# Minibinder mutants against a CarD-like/TRCF domain protein

The target is a bacterial CarD-like/TRCF RNAP-interacting domain-containing protein.

Target sequence: MNEEQTKRQRFPLGAWVRHPVHGRGRIVDYEGETYVTVFGNGVVQRIPSTFEGLALVESRDDEETSRLKRAVEEVLGDHGWIDVHLEMSPRWVGGMLVLTPGRQGTQSKEVPIEGFFKKLIGVREKLRVLEQKINNHPALSAEEKLELEGYLTRCYGSLTTFNVLFAEKESQFTGQVAD

Starting binder: SHAETPQDAGLPPEERRRNRRYRRKYLIYKALADRVAAARAGLYPNGRVDEDELDAVVEEIIEEFQ

Predicted complex (target, then binder):
């Protein structure tokens, strides 16, 4: 394990990745410190999370396409055709995040926890793309990469407050709490 | 086909079953992505798909993988 990966956030379940030998694959599970990844040729690989050769394939789907994919996945999961890896713990489904102002007479706002969780996951996806771009940047020195990755690790650390929302520990944020 | 691969030779029975399940899941996700893309390409340049066509995509996947 090299130093640049000790604090990295995992690729998310369901991510499309590119492997230098096996080509394009999809992360379908975690087993300990490995990504279980299925590639187009049918090979199932257990790839160490420390392997630096995986590259995230960022989705080019617009919002409508993403919505349709989620809807189809939900129906197929409900019927048992696929194993939907639930990132959010089921105990929060239907729950509300309540924002209560400190000023008297000001109305509270309620936000569905599932909607909040989706935004949180969206931020994580963007941070992972940024992390990949930093790591692969041709002009940054190793010292500069470590400094920038330190900010990302602190971002993930700040988000660990929301780990209670995740169904499985392996999907939780890991990082350094902001100083 | 992902049902039988040389990779599975010599693996414990439960690992072979797990790998087959992972491959089936991958194929379903791939079919989902392909069919949504085809539905978007076949409608209009803006790629809108209505509820009836969403149901059709679901039914086509179910029929393929029954």
């Amino acid at each position: 394990m090299n130093e640049e990966q000790t604090k990295r956030q995992r690729f998310p379940l369901g991510a499309w990745v590119r492997h230098p030998v096996h080509g394009r694959g999809r992360i379908v599970d975690y087993e300990g410190e490995t990504y279980v990844t299925v590639f187009g040729n049918g090979v199932v690989q257990r790839i160490p999370s420390t392997f630096e050769g995986l590259a995230l394939v960022e989705s080019r789907d617009d919002e409508e396409t993403s919505r349709l994919k989620r809807a189809v996945e939900e129906v197929l999961g409900d019927h048992g055709w696929i194993d939907v890896h639930l990132e959010m713990s089921p105990r929060w489904v239907g729950g509300m995040l309540v924002l209560t102002p400190g000023r008297q007479g000001t109305q509270s706002k309620e936000v569905p926890i599932e909607g909040f969780f989706k935004k949180l996951i969206g931020v994580r996806e963007k941070l992972r793309v940024l992390e990949q771009k930093i790591n692969n940047h041709p002009a940054l020195s190793a010292e500069e990469k470590l400094e920038l990755e330190g900010y990302l690790t602190r971002c993930y650390g700040s988000l660990t407050t929301f780990n209670v929302l995740f169904a499985e520990k392996e999907s939780q944020f890991t990082g350094q709490v902001a100083d | 086909s992902h049902a039988e691969t040389p990779q599975d030779a010599g693996l414990p029975p439960e690992e072979r079953r797990r790998n087959r399940r992972y491959r089936r899941k991958y194929l379903i996700y791939k079919a989902l992505a392909d069919r949504v893309a085809a539905a978007r390409a076949g409608l209009y340049p803006n790629g809108r798909v209505d509820e009836d066509e969403l149901d059709a995509v679901v039914e086509e996947i179910i029929e393929e993988f029954q």

All structures and binding outcomes here are computational predictions, and none has been measured in an assay.

## 1. K25I and K30Q

Together, K25I and K30Q are predicted to render the binder far more potent at binding the target. Lys25, in the binder's first helix, only grazes target Val28 and Asp83, whereas Ile25 nestles among Val28, Leu76, Trp81 and Ile82. Gln30 adds a hydrogen bond to target Arg26, where Lys30 has no lasting contact, although binder Asn19 loses its bond to target Arg46.

Both the fit of isoleucine to a nonpolar patch and the removal of a positive charge near an arginine could contribute. This mutant becomes the incumbent, the best design so far and the base for further substitutions.

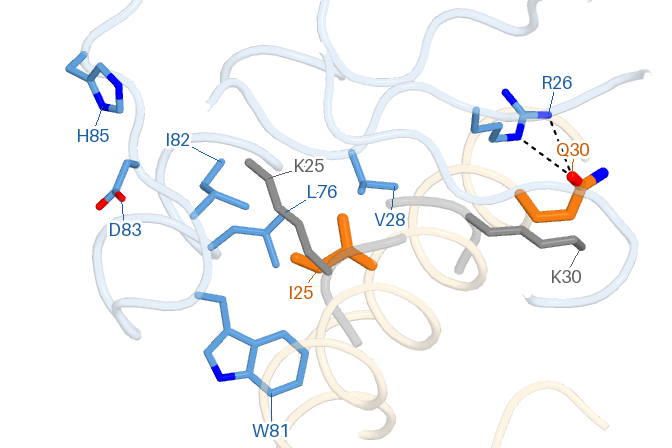
K25I and K30Q, with old side chains in gray, new ones in orange, and target residues including Arg26, Val28, Leu76, Trp81 and Ile82 in blue. Here and below, any dashes link polar atoms that lie close in one sampled model; only those that persist from model to model count as bonds in the text.

## 2. H2F and E51Q

The binder receives H2F and E51Q, and the predicted outcome for binding is an improvement. In the incumbent's N-terminal loop, His2 has no stable partner, while Phe2 lies against target Val38 and Gly42. In the second helix, Gln51 gives up the salt bridge from Glu51 to target Arg67. The new nonpolar contact may outweigh that loss, though the substitutions are not tested apart. Both carry forward.

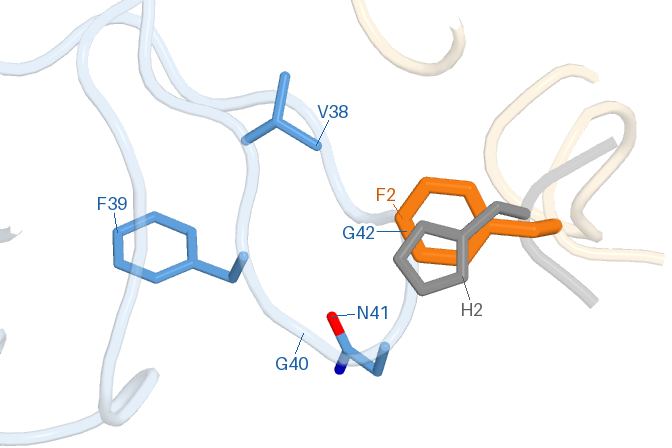
H2F beside the target stretch from Val38 to Gly42.

## 3. I25R and Y29F

With I25R and Y29F, the predicted binding outlook is strongly negative. Arg25 keeps the isoleucine's contact with target Val28 and loses Ile82, adding a hydrogen bond to the Val28 backbone and a salt bridge to Asp29. Phe29 leaves the tyrosine's target partners Arg26 and Ile82 for Leu13 and Val28.

Farther away, binder Leu32 and Val49 lose contacts with target Lys69 and Arg67, respectively. The pair may shift how the binder sits, but neither substitution can be singled out from this mutant. The incumbent stays.

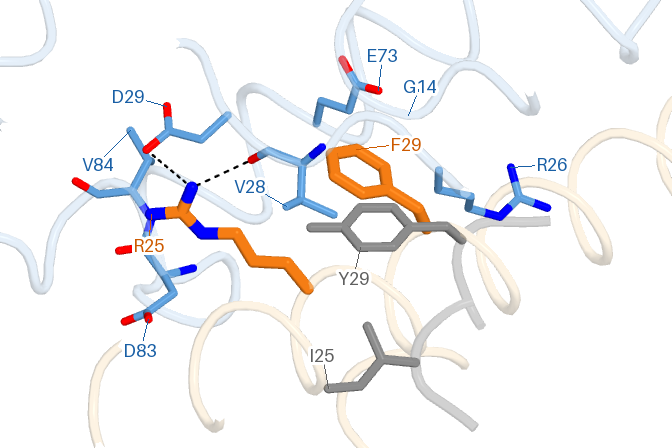
I25R and Y29F among target residues including Arg26, Val28, Asp29, Glu73 and Asp83.

## 4. I25R

On its own, I25R is expected to leave the complex about as stable as before. Arginine again trades target Ile82 for a hydrogen bond to the Val28 backbone, while still lying against Val28. It also forms a salt bridge to target Asp83, but binder Arg21 loses its own bridge there, as does binder Arg18 with target Glu31.

These gains and losses plausibly cancel, and I25R alone does not account for the previous mutant's decline. The incumbent keeps Ile25.

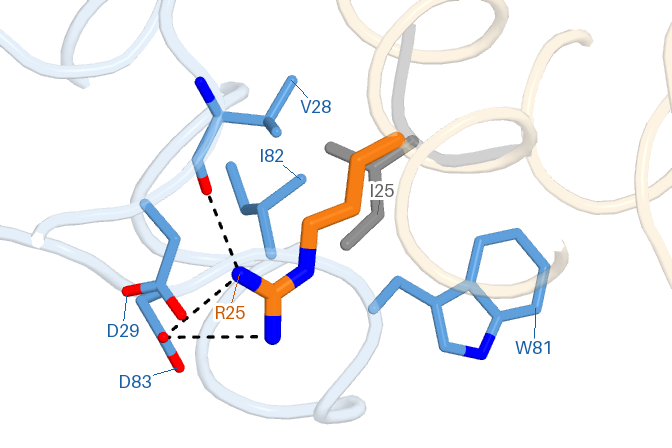
I25R with target Val28, Asp29, Trp81, Ile82 and Asp83.

## 5. E15Y and G47E

After E15Y and G47E, the binder is predicted to bind far more loosely. Glu15 has no regular target contact, and Gly47 only skims target Glu64. The mutant cannot be placed reliably on the target, so contacts do not explain the result. A glutamate might repel Glu64 or strain a loop that needs glycine, but Tyr15 could also be responsible. Neither is kept.

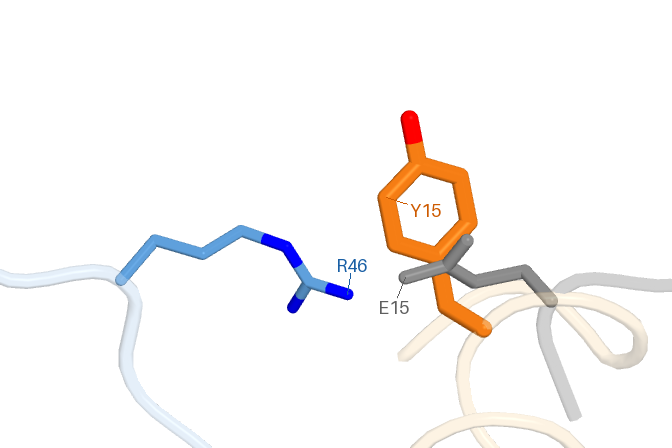
E15Y near target Arg46, with the mutant overlaid on the incumbent's pose.

## 6. R24G

R24G makes the binder more potent at binding the target in the prediction. Arginine and glycine alike make only marginal contact with target Trp81, and the differences lie elsewhere. Binder Arg21 and Ile25 now meet Trp81 in place of binder Ile28, and binder Tyr29 gains a hydrogen bond to target Glu73. The salt bridges to target Glu31 and Asp83 disappear.

Removing a long side chain may let its neighbors settle around the tryptophan. This mutant is the new incumbent.

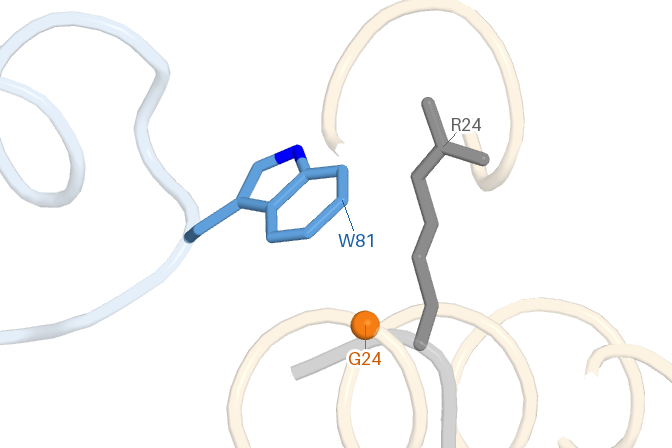
R24G next to target Trp81.

## 7. F2D

The next change is F2D, and the computed outcome for binding is a steep decline. Phe2 rests on target Gly42, while the aspartate mutant has no dependable docked arrangement. A short, charged side chain is costly to take out of water and probably cannot cover this surface as the ring does. Phe2 remains.

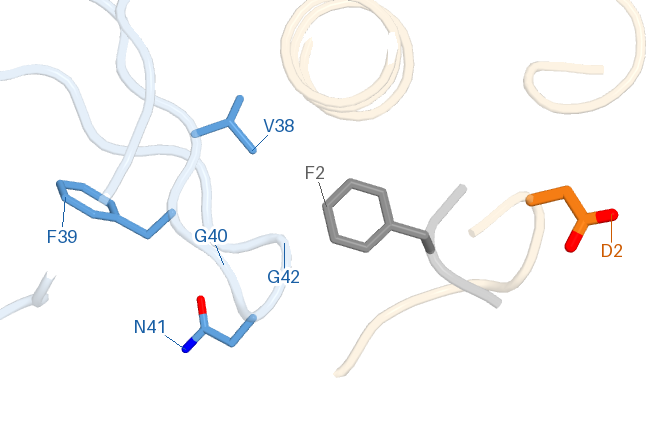
F2D by target Val38 to Gly42, with the mutant overlaid on the incumbent's pose.

## 8. R21V and V49M

For R21V with V49M, the modelled binding outlook is sharply negative. In the incumbent, Arg21 leans on target Trp81 and Val49 on target Leu68. The mutant's placement is too uncertain to show what replaces those contacts. Valine may be too short to reach the tryptophan, or methionine may fit poorly in the loop between the helices. Both substitutions are dropped.

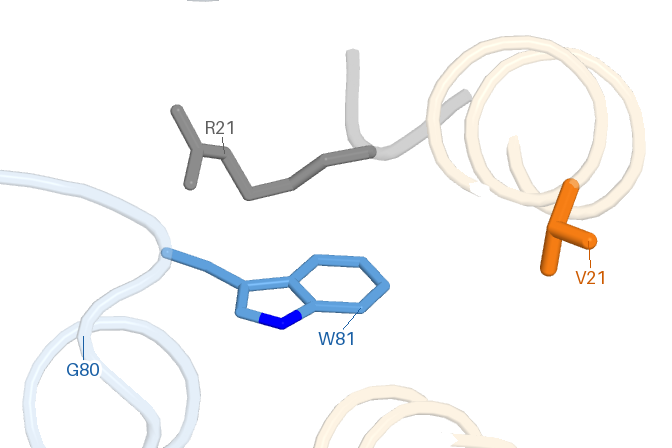
R21V near target Gly80 and Trp81, with the mutant overlaid on the incumbent's pose.

## 9. I62F

I62F is expected to leave the strength of the complex essentially unchanged. Ile62, in the second helix, touches target Leu76, His79 and Trp81, and phenylalanine reaches Val75 as well. However, binder Val58 loses target Val72 and Val75, and binder Glu59 loses its hydrogen bond to target His79. The larger ring seems to gain contact at its neighbors' expense, and the incumbent stands.

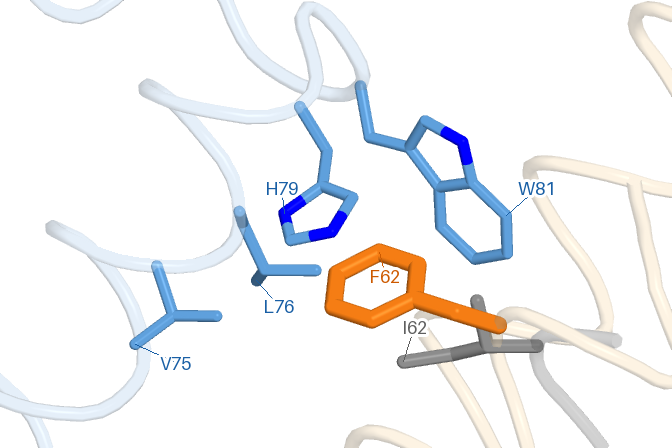
I62F against target Val75, Leu76, His79 and Trp81.

## 10. Y29M and A33V

After Y29M and A33V, predicted binding is looser. Tyr29 spans target Leu13, Gly14, Arg26 and Glu73, with a hydrogen bond to the last, while Met29 retains only Gly14 and Arg26. Binder position 33 scarcely reaches Arg26 as either alanine or valine, and binder Val58 loses target Val72.

Loss of the broad aromatic ring is a plausible cause, although Val33 cannot be excluded. Neither substitution carries forward.

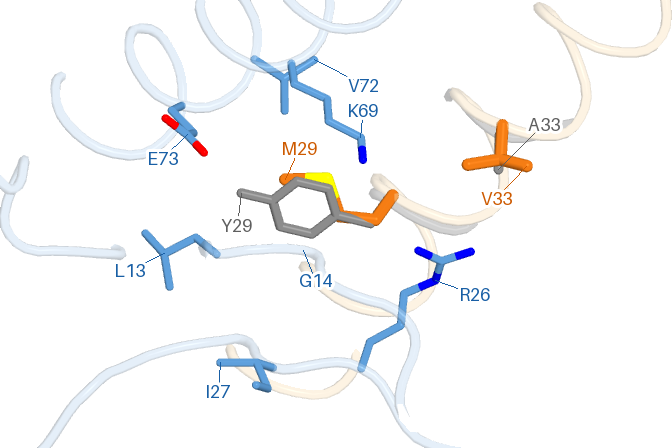
Y29M and A33V with target residues including Leu13, Gly14, Arg26 and Glu73.

## 11. R48N

R48N is predicted to leave the binder neither more nor less potent. Arg48, in the loop between the helices, forms a salt bridge with target Glu64 but also sits near the like charge of target Arg67. Asn48 has neither interaction and just brushes target Glu64 and Gln132, while binder Leu54 picks up target Leu68. Removing an attraction and a repulsion together may even out. Arg48 stays.

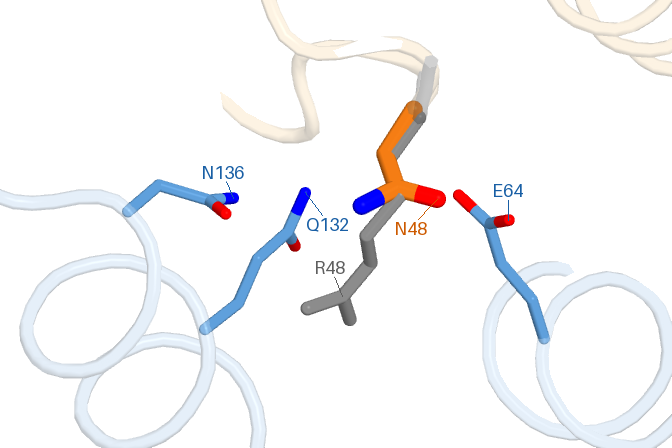
R48N with target Glu64, Gln132 and Asn136, with the incumbent overlaid on the mutant's pose.

## 12. D55I

The binder takes D55I, and the modelled result is an improvement in binding. Asp55 makes no persistent contact, whereas Ile55 fits against Ala71, Val72 and Val75 on the target helix. That face is nonpolar, which likely explains why a branched hydrocarbon suits it better than a carboxylate.

Nearby contacts rearrange: target Leu76, for example, gains binder Ile28 and loses binder Ile62. The mutant becomes the incumbent.

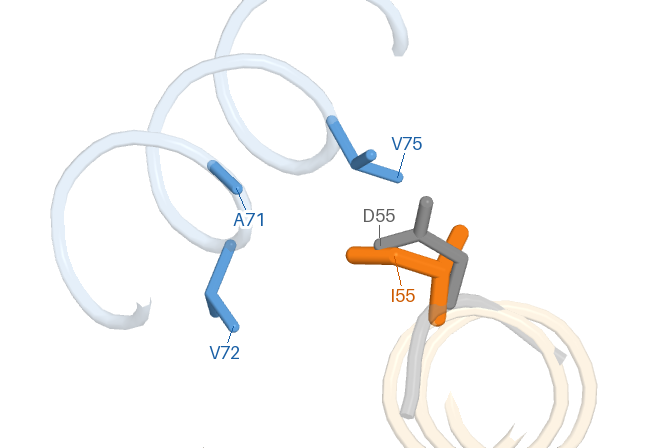
D55I facing target Ala71, Val72 and Val75.

## 13. V49P

The predicted binding outlook for V49P is neutral. Proline sits against target Leu68 just as valine does, suggesting that either compact nonpolar residue serves in this loop. Binder Tyr26 loses target Phe39 and binder Arg48 loses its salt bridge to target Glu64, with no evident net cost. The incumbent retains Val49.

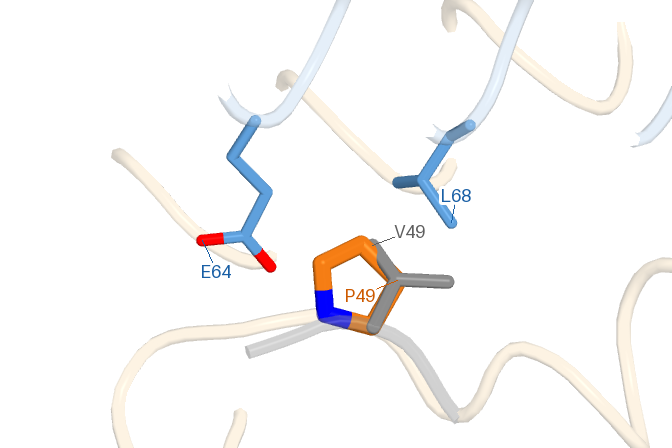
V49P beside target Glu64 and Leu68.

## 14. I28L and Q66M

I28L and Q66M together are expected to weaken the complex. Ile28 touches both Leu76 and Trp81 of the target, but Leu28 reaches only Leu76. Binder residue 66 stays at the fringe of Trp81 with either side chain. Binder Ile55 also loses target Val72, while binder Gln51 gains target Ala71.

Leucine's different branching may fit this patch less well, though its effect is not separated from that of Met66. The incumbent is unchanged.

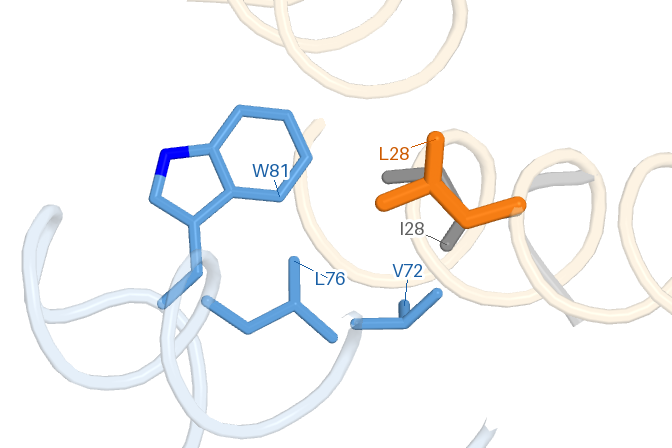
I28L with target Val72, Leu76 and Trp81.

## 15. F2L

After F2L, the binder is expected to bind much as before. Leucine covers target Gly42 as phenylalanine does, although binder Thr5 slips off that glycine. Set beside the aspartate mutant, this suggests that position 2 needs a sizeable nonpolar side chain, which need not be aromatic. Phe2 is kept.

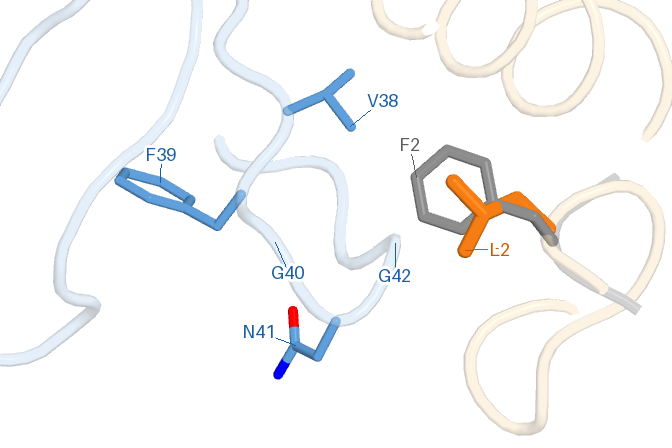
F2L alongside target Val38 to Gly42.

## 16. Y29F

Y29F alone has no clear effect on the binder's predicted potency. Phe29 holds on to target Leu13, Gly14 and Arg26 but loses Lys69 and Glu73, including the hydrogen bond. Binder Leu32 gains target Val72, and binder Ile28 loses target Leu76.

The ring therefore appears to matter more than the hydroxyl. As I25R is also tolerated alone, their joint decline may come from the combination, although the incumbent has changed since that test. Tyr29 stays.

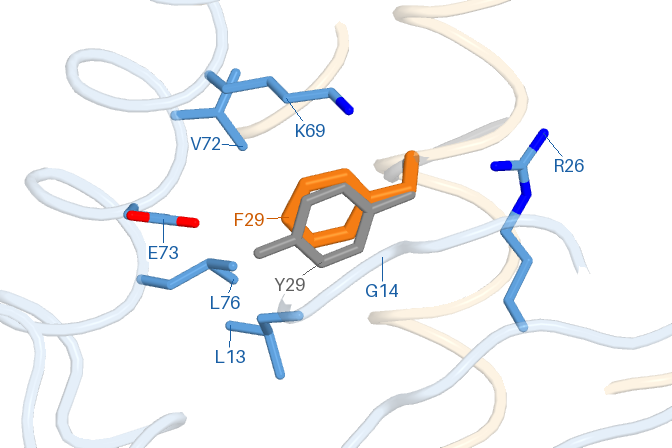
Y29F among target residues including Leu13, Gly14, Arg26, Lys69 and Glu73.

## 17. E59L and Q66E

E59L and Q66E are introduced, and the predicted outcome for binding is no appreciable change. The hydrogen bond from Glu59 to target His79 gives way to faint leucine contacts with Val75 and His79. Glu66, like Gln66, hardly meets target Trp81. Binder Ile62 regains target Leu76, perhaps offsetting the lost bond. Neither substitution is adopted.

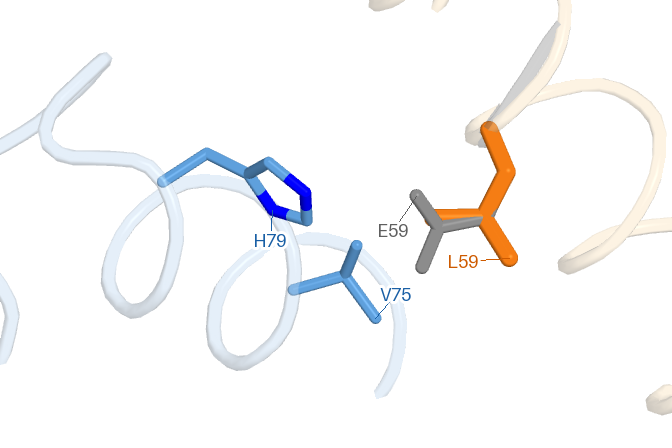
E59L near target Val75 and His79.

## The best design

Mutant 12 is the best overall, carrying H2F, R24G, K25I, K30Q, E51Q and D55I. It is predicted to bind far better than the starting binder, and its interface is modelled with confidence.

Final sequence: SFAETPQDAGLPPEERRRNRRYRGIYLIYQALADRVAAARAGLYPNGRVDQDELIAVVEEIIEEFQ

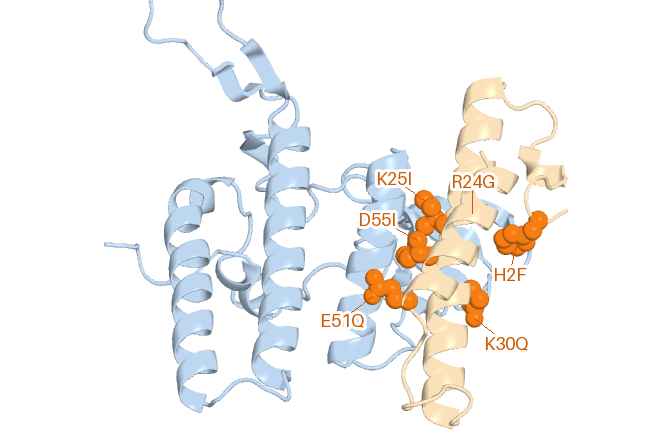
The whole final complex, with the target in pale blue, the binder in pale orange and side chains that differ from the start as orange spheres.

## What this target wants from a binder

The predictions favor nonpolar coverage of the target helix from Leu68 to Leu76 and of nearby Trp81. The binder's first helix supplies Ile25, Ile28 and Leu32, the connecting loop Val49, and the second helix Leu54, Ile55, Val58, Ile62 and Phe65. The best isolated evidence supports isoleucine over aspartate at 55 and glycine over arginine at 24. Arg25, Pro49 and Phe62 are each tolerated without gain.

On the target's strands and loops, the predictions favor phenylalanine or leucine at binder position 2, against target Gly42, and probably an aromatic ring at 29. Binder Tyr22 and Tyr26 also cover much of this surface, and Gln7 and Arg23 hydrogen bond to the target backbone, though none of these is varied. The polar contacts of binder Arg48 and Glu59 appear replaceable.

The predictions argue against aspartate at binder position 2, and strongly against the pairs I25R with Y29F, E15Y with G47E, and R21V with V49M. Y29M with A33V and I28L with Q66M are also disfavored, though less severely.